Recognition of a LiaF-like domain by a helical minibinder

An aspartate on one strand of the target faces both an arginine and a lysine of the starting binder, at one end of a site otherwise rich in glycines and aliphatic side chains. The target is the cell wall-active antibiotics response LiaF-like C-terminal domain-containing protein of Sphaerimonospora thailandensis, possibly a single domain of it, and the binder has 63 residues. The structures and changes in binding described here all come from computation, not from experiment.

The target sequence is: MNGIPKKTGRFVWHPVGAVQIGDYAVSVGEGRLDLSDLALGPGARVRFNASVSVGQLTVIVPATARVEVHGYARLGEVKIGHRVEDGTGVRFDRVLEPEVTGTSDAPTIELHVRAGIGDVEVRPAA

The starting binder is: SEKEELERRIRETRREIKRKVREMLEVIRSGEGENMDEKVKRYLREIKELLEELERLMEELAQ

Co-folded model of the target and the binder:
Amino acid sequence: MNGIPKKTGRFVWHPVGAVQIGDYAVSVGEGRLDLSDLALGPGARVRFNASVSVGQLTVIVPATARVEVHGYARLGEVKIGHRVEDGTGVRFDRVLEPEVTGTSDAPTIELHVRAGIGDVEVRPAA
Amino acid sequence: SEKEELERRIRETRREIKRKVREMLEVIRSGEGENMDEKVKRYLREIKELLEELERLMEELAQ
Repeated sequence: MNGIPKKTGRFVWHPVGAVQIGDYAVSVGEGRLDLSDLALGPGARVRFNASVSVGQLTVIVPATARVEVHGYARLGEVKIGHRVEDGTGVRFDRVLEPEVTGTSDAPTIELHVRAGIGDVEVRPAA
Repeated sequence: SEKEELERRIRETRREIKRKVREMLEVIRSGEGENMDEKVKRYLREIKELLEELERLMEELAQ
């Protein structure tokens, strides 16, 4: 009855296929959503929602995709690539372009990331 | 001034919230299960209290 919230802890997710596209949430703690091995066909468009109520959220995105990032933090920091916004009610939107060029068929990931209290980081895979 | 003092207190309260969140995350990372739930509950209570204070200060500043 007076326990801690469910989904408290450290959570790591590695989606690789279409069945795993969707929503990922942590109540209290740390979340890491690693999309670096996500299999997407040419021209595909998919949406991920990731959130943390209190804590830290990291999303790793593939360098082969165009990533439209919509970041929000009620209190804290949103870091997308090398750009950082910090404060209260932070809304920070940014597109990360794919590092591999030469085709118009790169897949697109629409990524919505939210923190209540804490930090969000979105970064490309090494 | 009074505005500058409120702004200072707001910054200090935000910093304290950030510190409490980091400390709580360390408790979670250590995974010491016997006391983890109680420590996390204590941190969440303290963070809630600081958030209520922050809201009060921000409302006062807006007046």

On the binder's first helix, R14 and K18 pair with that aspartate, the target's D86, while I17 lies against the target's L75. Further along, M24, L25 and I28 cover the target's V28, G29 and their neighbours, and R29 pairs with the target's E30. The second helix runs from the target's N-terminal loop to its I117. Each variant is compared with the template, the best design so far, which is initially the starting binder and is replaced only where stated.

The substitution V to I at position 40 is predicted to be neutral. On the second helix, valine rests against the target's I4. Isoleucine keeps that contact and reaches the target's T8, while the binder's I28 picks up the target's R10. There seems to be room for an extra carbon here, but little reward for it.

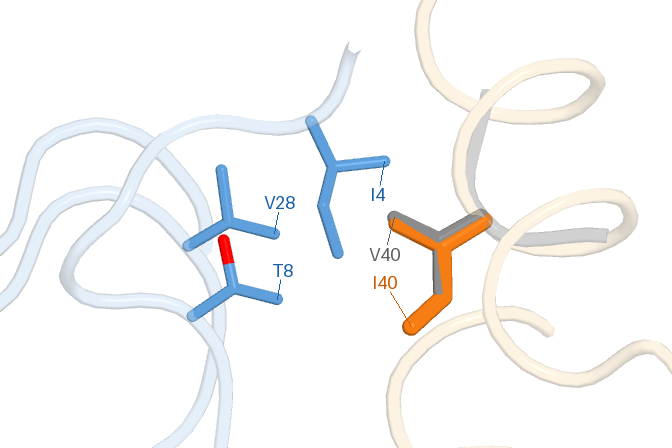
V to I at position 40 near the target's I4, T8 and V28, with the old side chain gray, the new one orange and the target's residues blue. Here and below, any dashes link polar atoms that lie close in one sampled model; the text follows the consensus of the predictions, so the two can differ.

With I to Y at position 17, the variant is predicted to bind far more weakly. The isoleucine makes a hydrophobic contact with the target's L75, whereas the tyrosine variant cannot be placed reliably on the target. A long, rigid ring may not fit the space that a compact aliphatic group fills.

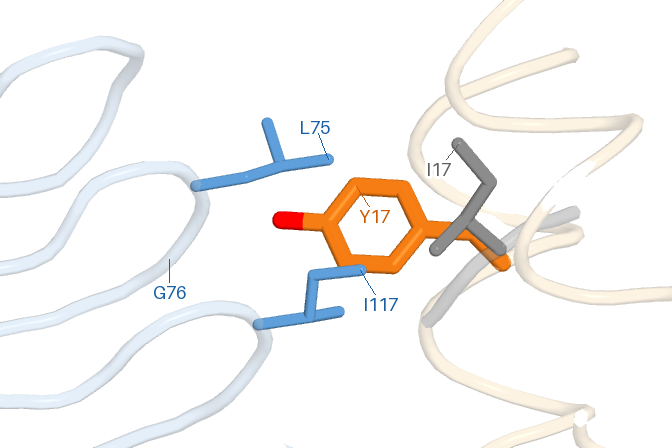
I to Y at position 17, with the target's L75, G76 and I117.

A variant combining V to I at position 21, L to M at 25, I to V at 28 and D to K at 37 is predicted to bind much worse. In the template, V21 grazes the target's V54, G55 and I117, L25 covers its G29 and G55, I28 meets its G9 and V28, and D37 touches its I4. No dependable complex emerges, and the loss cannot be divided among the three modest hydrophobic changes and the charge reversal.

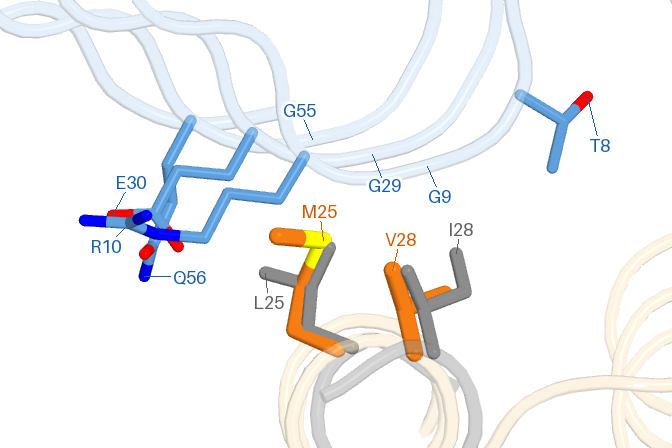
L to M at position 25 and I to V at 28, with the target's G9, R10, G29, E30 and G55.

Changing M to V at position 36 is predicted to weaken binding. Methionine only brushes the target's I4, and the shorter valine makes no lasting contact. That light touch may matter, or the β-branched valine may be a poor fit for the start of the second helix.

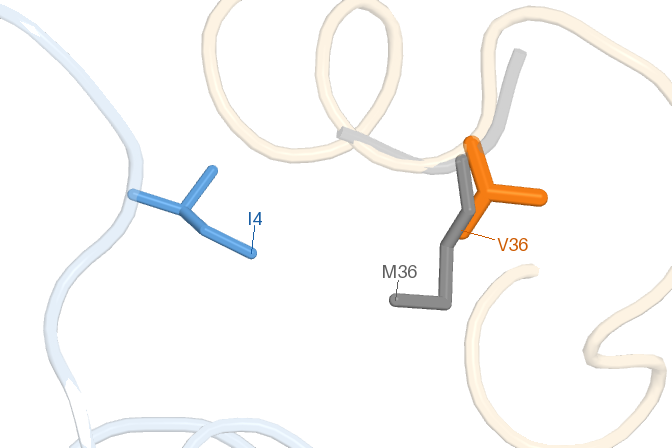
M to V at position 36, with the target's I4.

When R to Q at position 14, K to G at 18, M to Y at 24 and L to F at 25 are made together, the modelled interaction gets much weaker. The variant has no well-defined placement. It gives up both charges facing the target's D86 and puts rings where flexible or branched chains covered the target's V28, V54, G29 and G55. Either change could be costly, as could a glycine within the helix.

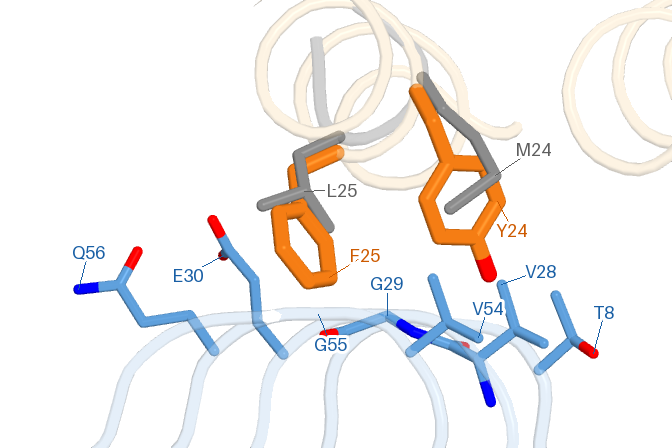
L to F at position 25 and M to Y at 24, laid onto the template's pose near the target's V28, G29, V54 and G55.

The substitution D to M at position 37 is predicted to be strongly deleterious. Both side chains lie against the target's I4, so the contacts do not explain the result. Aspartate often stabilizes the first turn of a helix, and such a role may count for more here than added hydrophobicity.

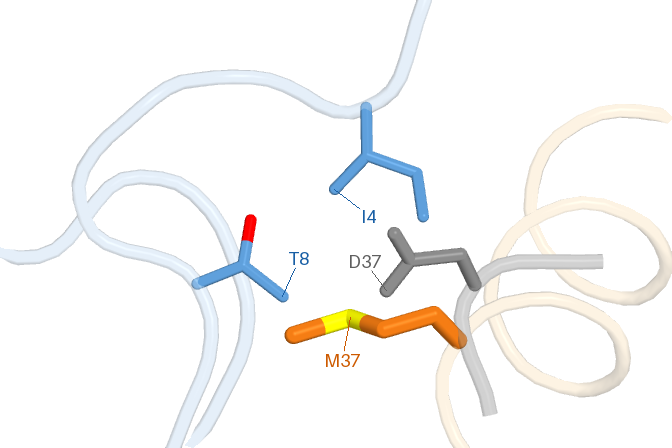
D to M at position 37, with the target's I4 and T8.

On its own, L to F at position 25 is predicted to weaken binding sharply. Leucine lies over the target's G29 and G55, and with phenylalanine the binder finds no convincing placement. Glycines let a partner approach the backbone closely, so a larger ring could hold the whole helix away. This substitution alone could account for the earlier loss in the variant that contained it.

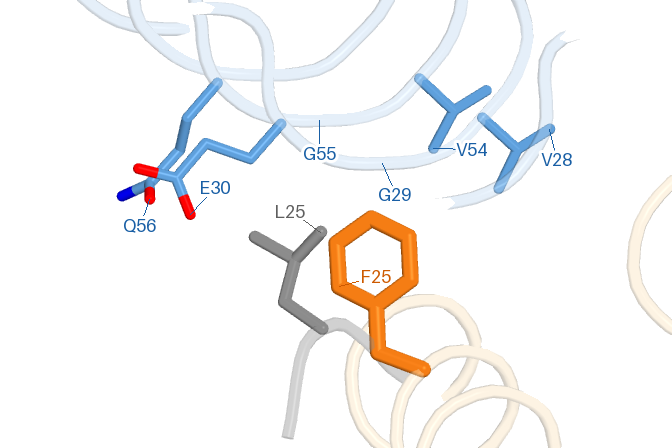
L to F at position 25, with the target's V28, G29, V54 and G55.

Exchanging K to R at position 41 leaves predicted binding about the same. Both residues form a hydrogen bond to the backbone of the target's N2, and the nonpolar contact shifts from the target's G3 to its I4. The two long, basic side chains appear interchangeable against this loop.

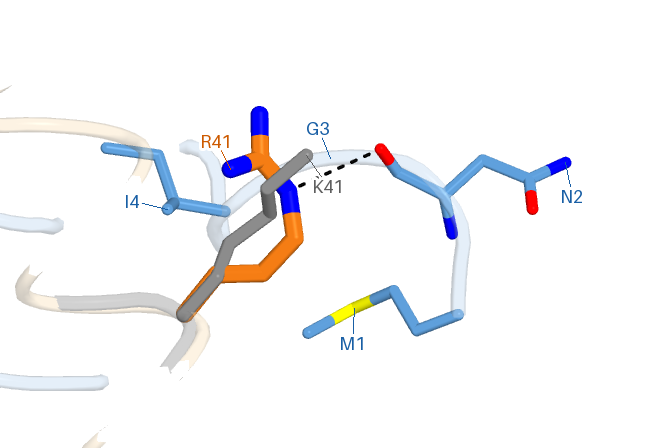
K to R at position 41, with the target's N2, G3 and I4.

The combination of M to Y at position 24, L to I at 25, M to P at 36 and K to L at 41 is predicted to bind far worse. The binding mode becomes uncertain, so the new contacts are unknown. Reshaping the side chains over the target's V28, G29, V54 and G55 is one possible cause and proline in the second helix another, but none of the four is isolated.

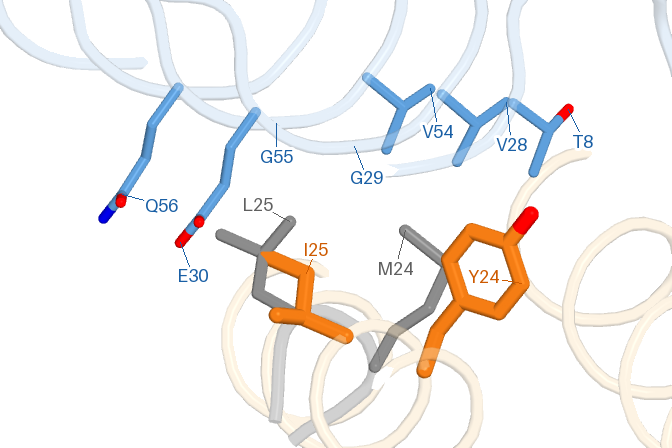
L to I at position 25 and M to Y at 24, with the target's V28, G29, V54 and G55.

Together, R to D at position 14, K to M at 18, V to L at 21 and K to Q at 41 are predicted to be highly deleterious. The salt bridges to the target's D86 disappear, as does the hydrogen bond to its N2. L21 sits more fully against the target's V54, G55 and I117, and the binder's L54 reaches the target's L75, but the binder's M24 loses the target's V54 and its I28 loses the target's V28. The added hydrophobic contact apparently cannot offset these losses, and D14 may also repel the target's aspartate.

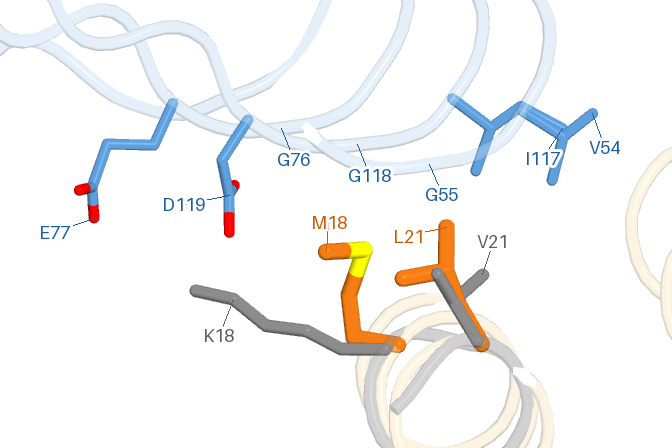
V to L at position 21 and K to M at 18, with the target's V54, G55, I117, G118 and D119.

A variant carrying R to F at position 14, V to F at 21, L to N at 25 and L to W at 51 is predicted to bind much more weakly. It yields no trustworthy complex. It removes a partner of the target's D86, puts a polar group over the target's glycines and adds rings at two positions facing the target's I117. The individual effects cannot be separated.

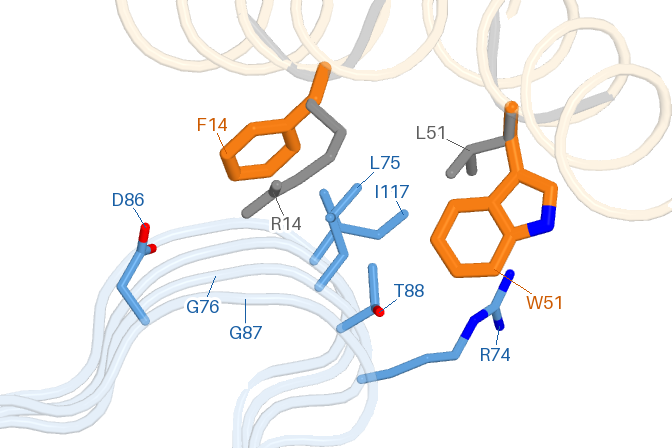
R to F at position 14 and L to W at 51, laid onto the template's pose near the target's R74, L75, D86 and I117.

With E to A at position 16, M to Y at 36, K to L at 41 and E to Q at 46, the modelled interaction gets stronger. Positions 16 and 46 have no sustained contact with the target before or after. Y36 skims the target's T8 and G9 as well as its I4. L41 gives up the hydrogen bond to the target's N2 but lies against its G3 and I4, and the binder's L54 gains the target's L75. Better nonpolar coverage of the N-terminal loop is a plausible reason, though no single substitution can be credited. This variant becomes the template, with all four carried forward.

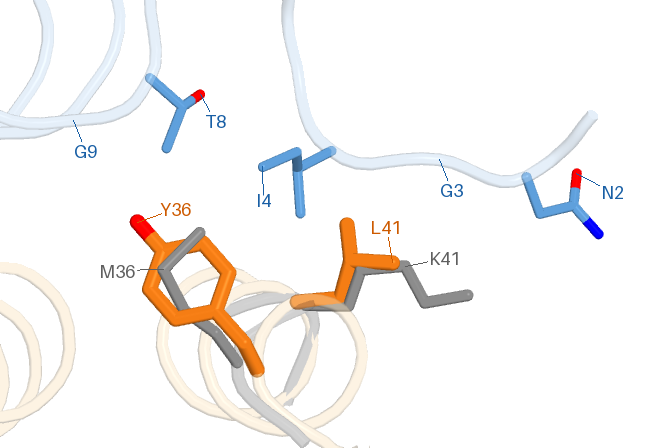
K to L at position 41 and M to Y at 36, with the target's G3, I4, T8 and G9.

The substitution L to Y at position 51 is predicted to be beneficial. Leucine on the second helix reaches only the target's I117, whereas tyrosine spans its R74, L75 and I117, and the binder's I47 now meets I117 too. The ring probably helps by covering a broader surface, with a polar tip suited to the neighbourhood of an arginine. The earlier variant with tryptophan here had too many other changes to allow a comparison. Y51 joins the template.

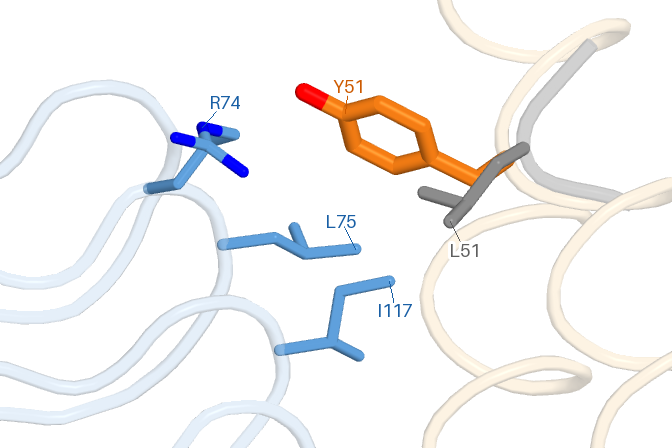
L to Y at position 51, with the target's R74, L75 and I117.

Changing V to A at position 40 is predicted to weaken binding. Alanine scarcely reaches the target's I4, and the binder's Y36 and D37 lose their hold on it as well. A new hydrogen bond from the binder's R29 to the target's Q56, and a contact from its I47 to the target's V54, do not compensate. Since isoleucine was neutral, this position seems to need at least the bulk of valine.

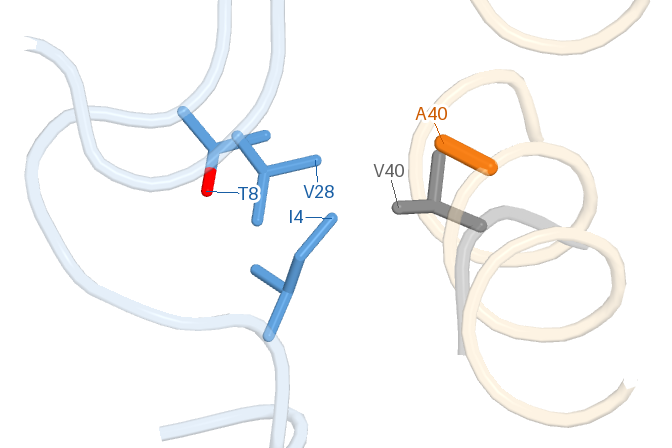
V to A at position 40, with the target's I4, T8 and V28.

For K to R at position 18, the predicted effect is neutral. Lysine pairs with the target's D86, while arginine turns to its D119. One salt bridge replaces another, which suggests that a positive charge here can use either aspartate. The template keeps lysine.

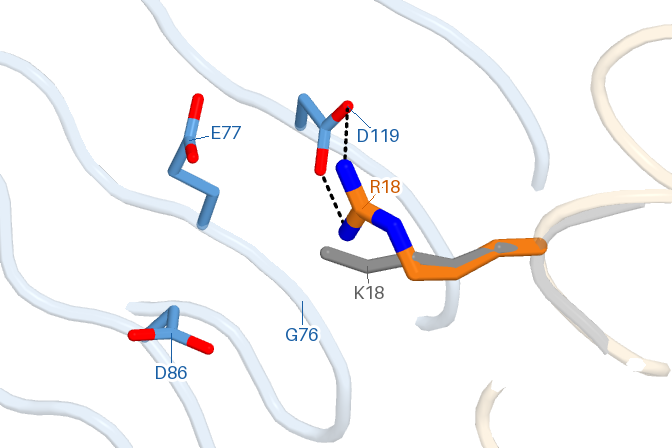
K to R at position 18, with the target's E77, D86 and D119.

The variant with L to F at position 25, D to E at 37, L to W at 44 and L to I at 54 is predicted to bind far worse. No reliable arrangement is found. In this template, L25 rests on the target's G29 and E30, D37 on its I4, L44 on its P5, V28 and V54, and L54 on its L75. Tryptophan could crowd the space around position 44, but F25 was already very costly alone, so little can be concluded about the others.

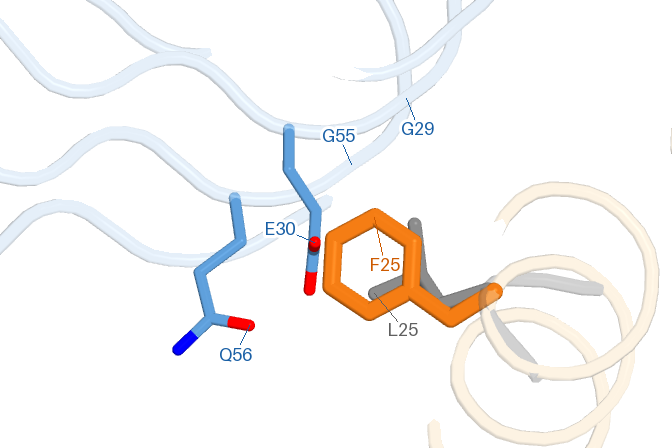
L to F at position 25, laid onto the template's pose near the target's G29, E30, G55 and Q56.

Combining R to N at position 14, L to E at 25, L to Y at 44 and L to A at 54 is predicted to weaken binding greatly. The binder's placement is again unresolved. The variant removes a charge facing the target's D86, brings an acid close to its E30, enlarges the side chain over its V28 and V54, and shortens the one against its L75. Any of these could contribute.

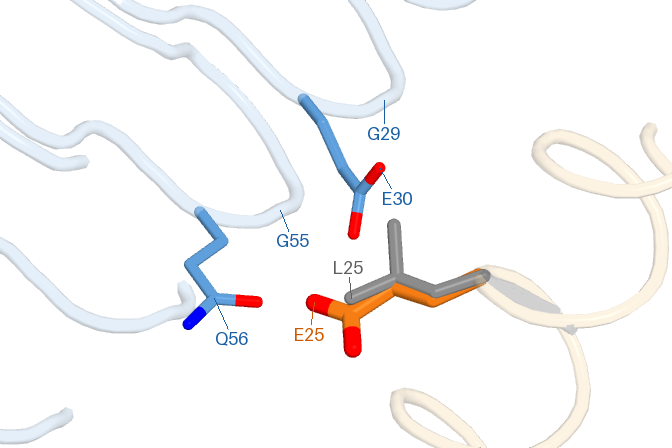
L to E at position 25, laid onto the template's pose near the target's G29, E30, G55 and Q56.

After L to H at position 25, the modelled interaction gets much weaker. Histidine leaves the target's G29 and E30 for its Q56, and the binder's R29 loses its close packing with E30. As with phenylalanine, a flat ring seems unable to reproduce leucine's fit against the backbone.

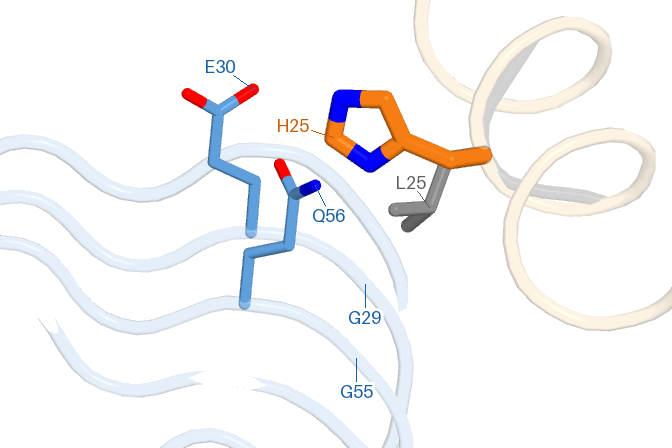
L to H at position 25, with the target's G29, E30, G55 and Q56.

The best design overall carries E to A at position 16, M to Y at 36, K to L at 41, E to Q at 46 and L to Y at 51. It is predicted to bind more tightly than the starting binder, and its interface is modelled with confidence.

Its sequence is: SEKEELERRIRETRRAIKRKVREMLEVIRSGEGENYDEKVLRYLRQIKELYEELERLMEELAQ

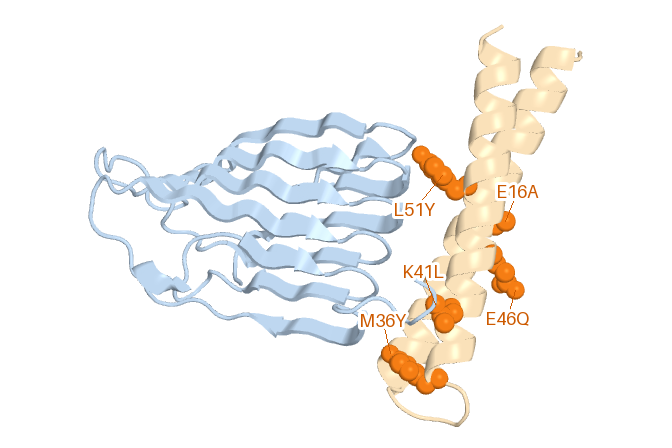
The whole final complex, with the target pale blue, the binder pale orange and the side chains that differ from the start as orange spheres.

The predictions favor a first helix with aliphatic side chains at the centre of the site and positive charges to either side. Leucine at position 25 suits the target's G29 and E30, and every variant that replaces it fares much worse, although only phenylalanine and histidine are tried alone. Isoleucine is preferred to tyrosine at 17, against the target's L75. M24 and I28 cover the target's V28, R14 and R29 pair with its D86 and E30 respectively, and position 18 accepts lysine or arginine.

On the second helix, the predictions favor enclosing the target's I4 with valine or isoleucine at position 40, aspartate at 37, and Y36 and L41, which are supported only as part of a group. L44 lies against the target's P5, V28 and V54. Tyrosine at 51, the one substitution predicted to help by itself, covers the target's R74, L75 and I117, flanked by the binder's I47 and L54, while M58 reaches the target's T88. The changes to avoid are rings at 17 and 25, valine at 36, methionine at 37, alanine at 40 and, on less direct evidence, loss of the positive charges facing the target's D86.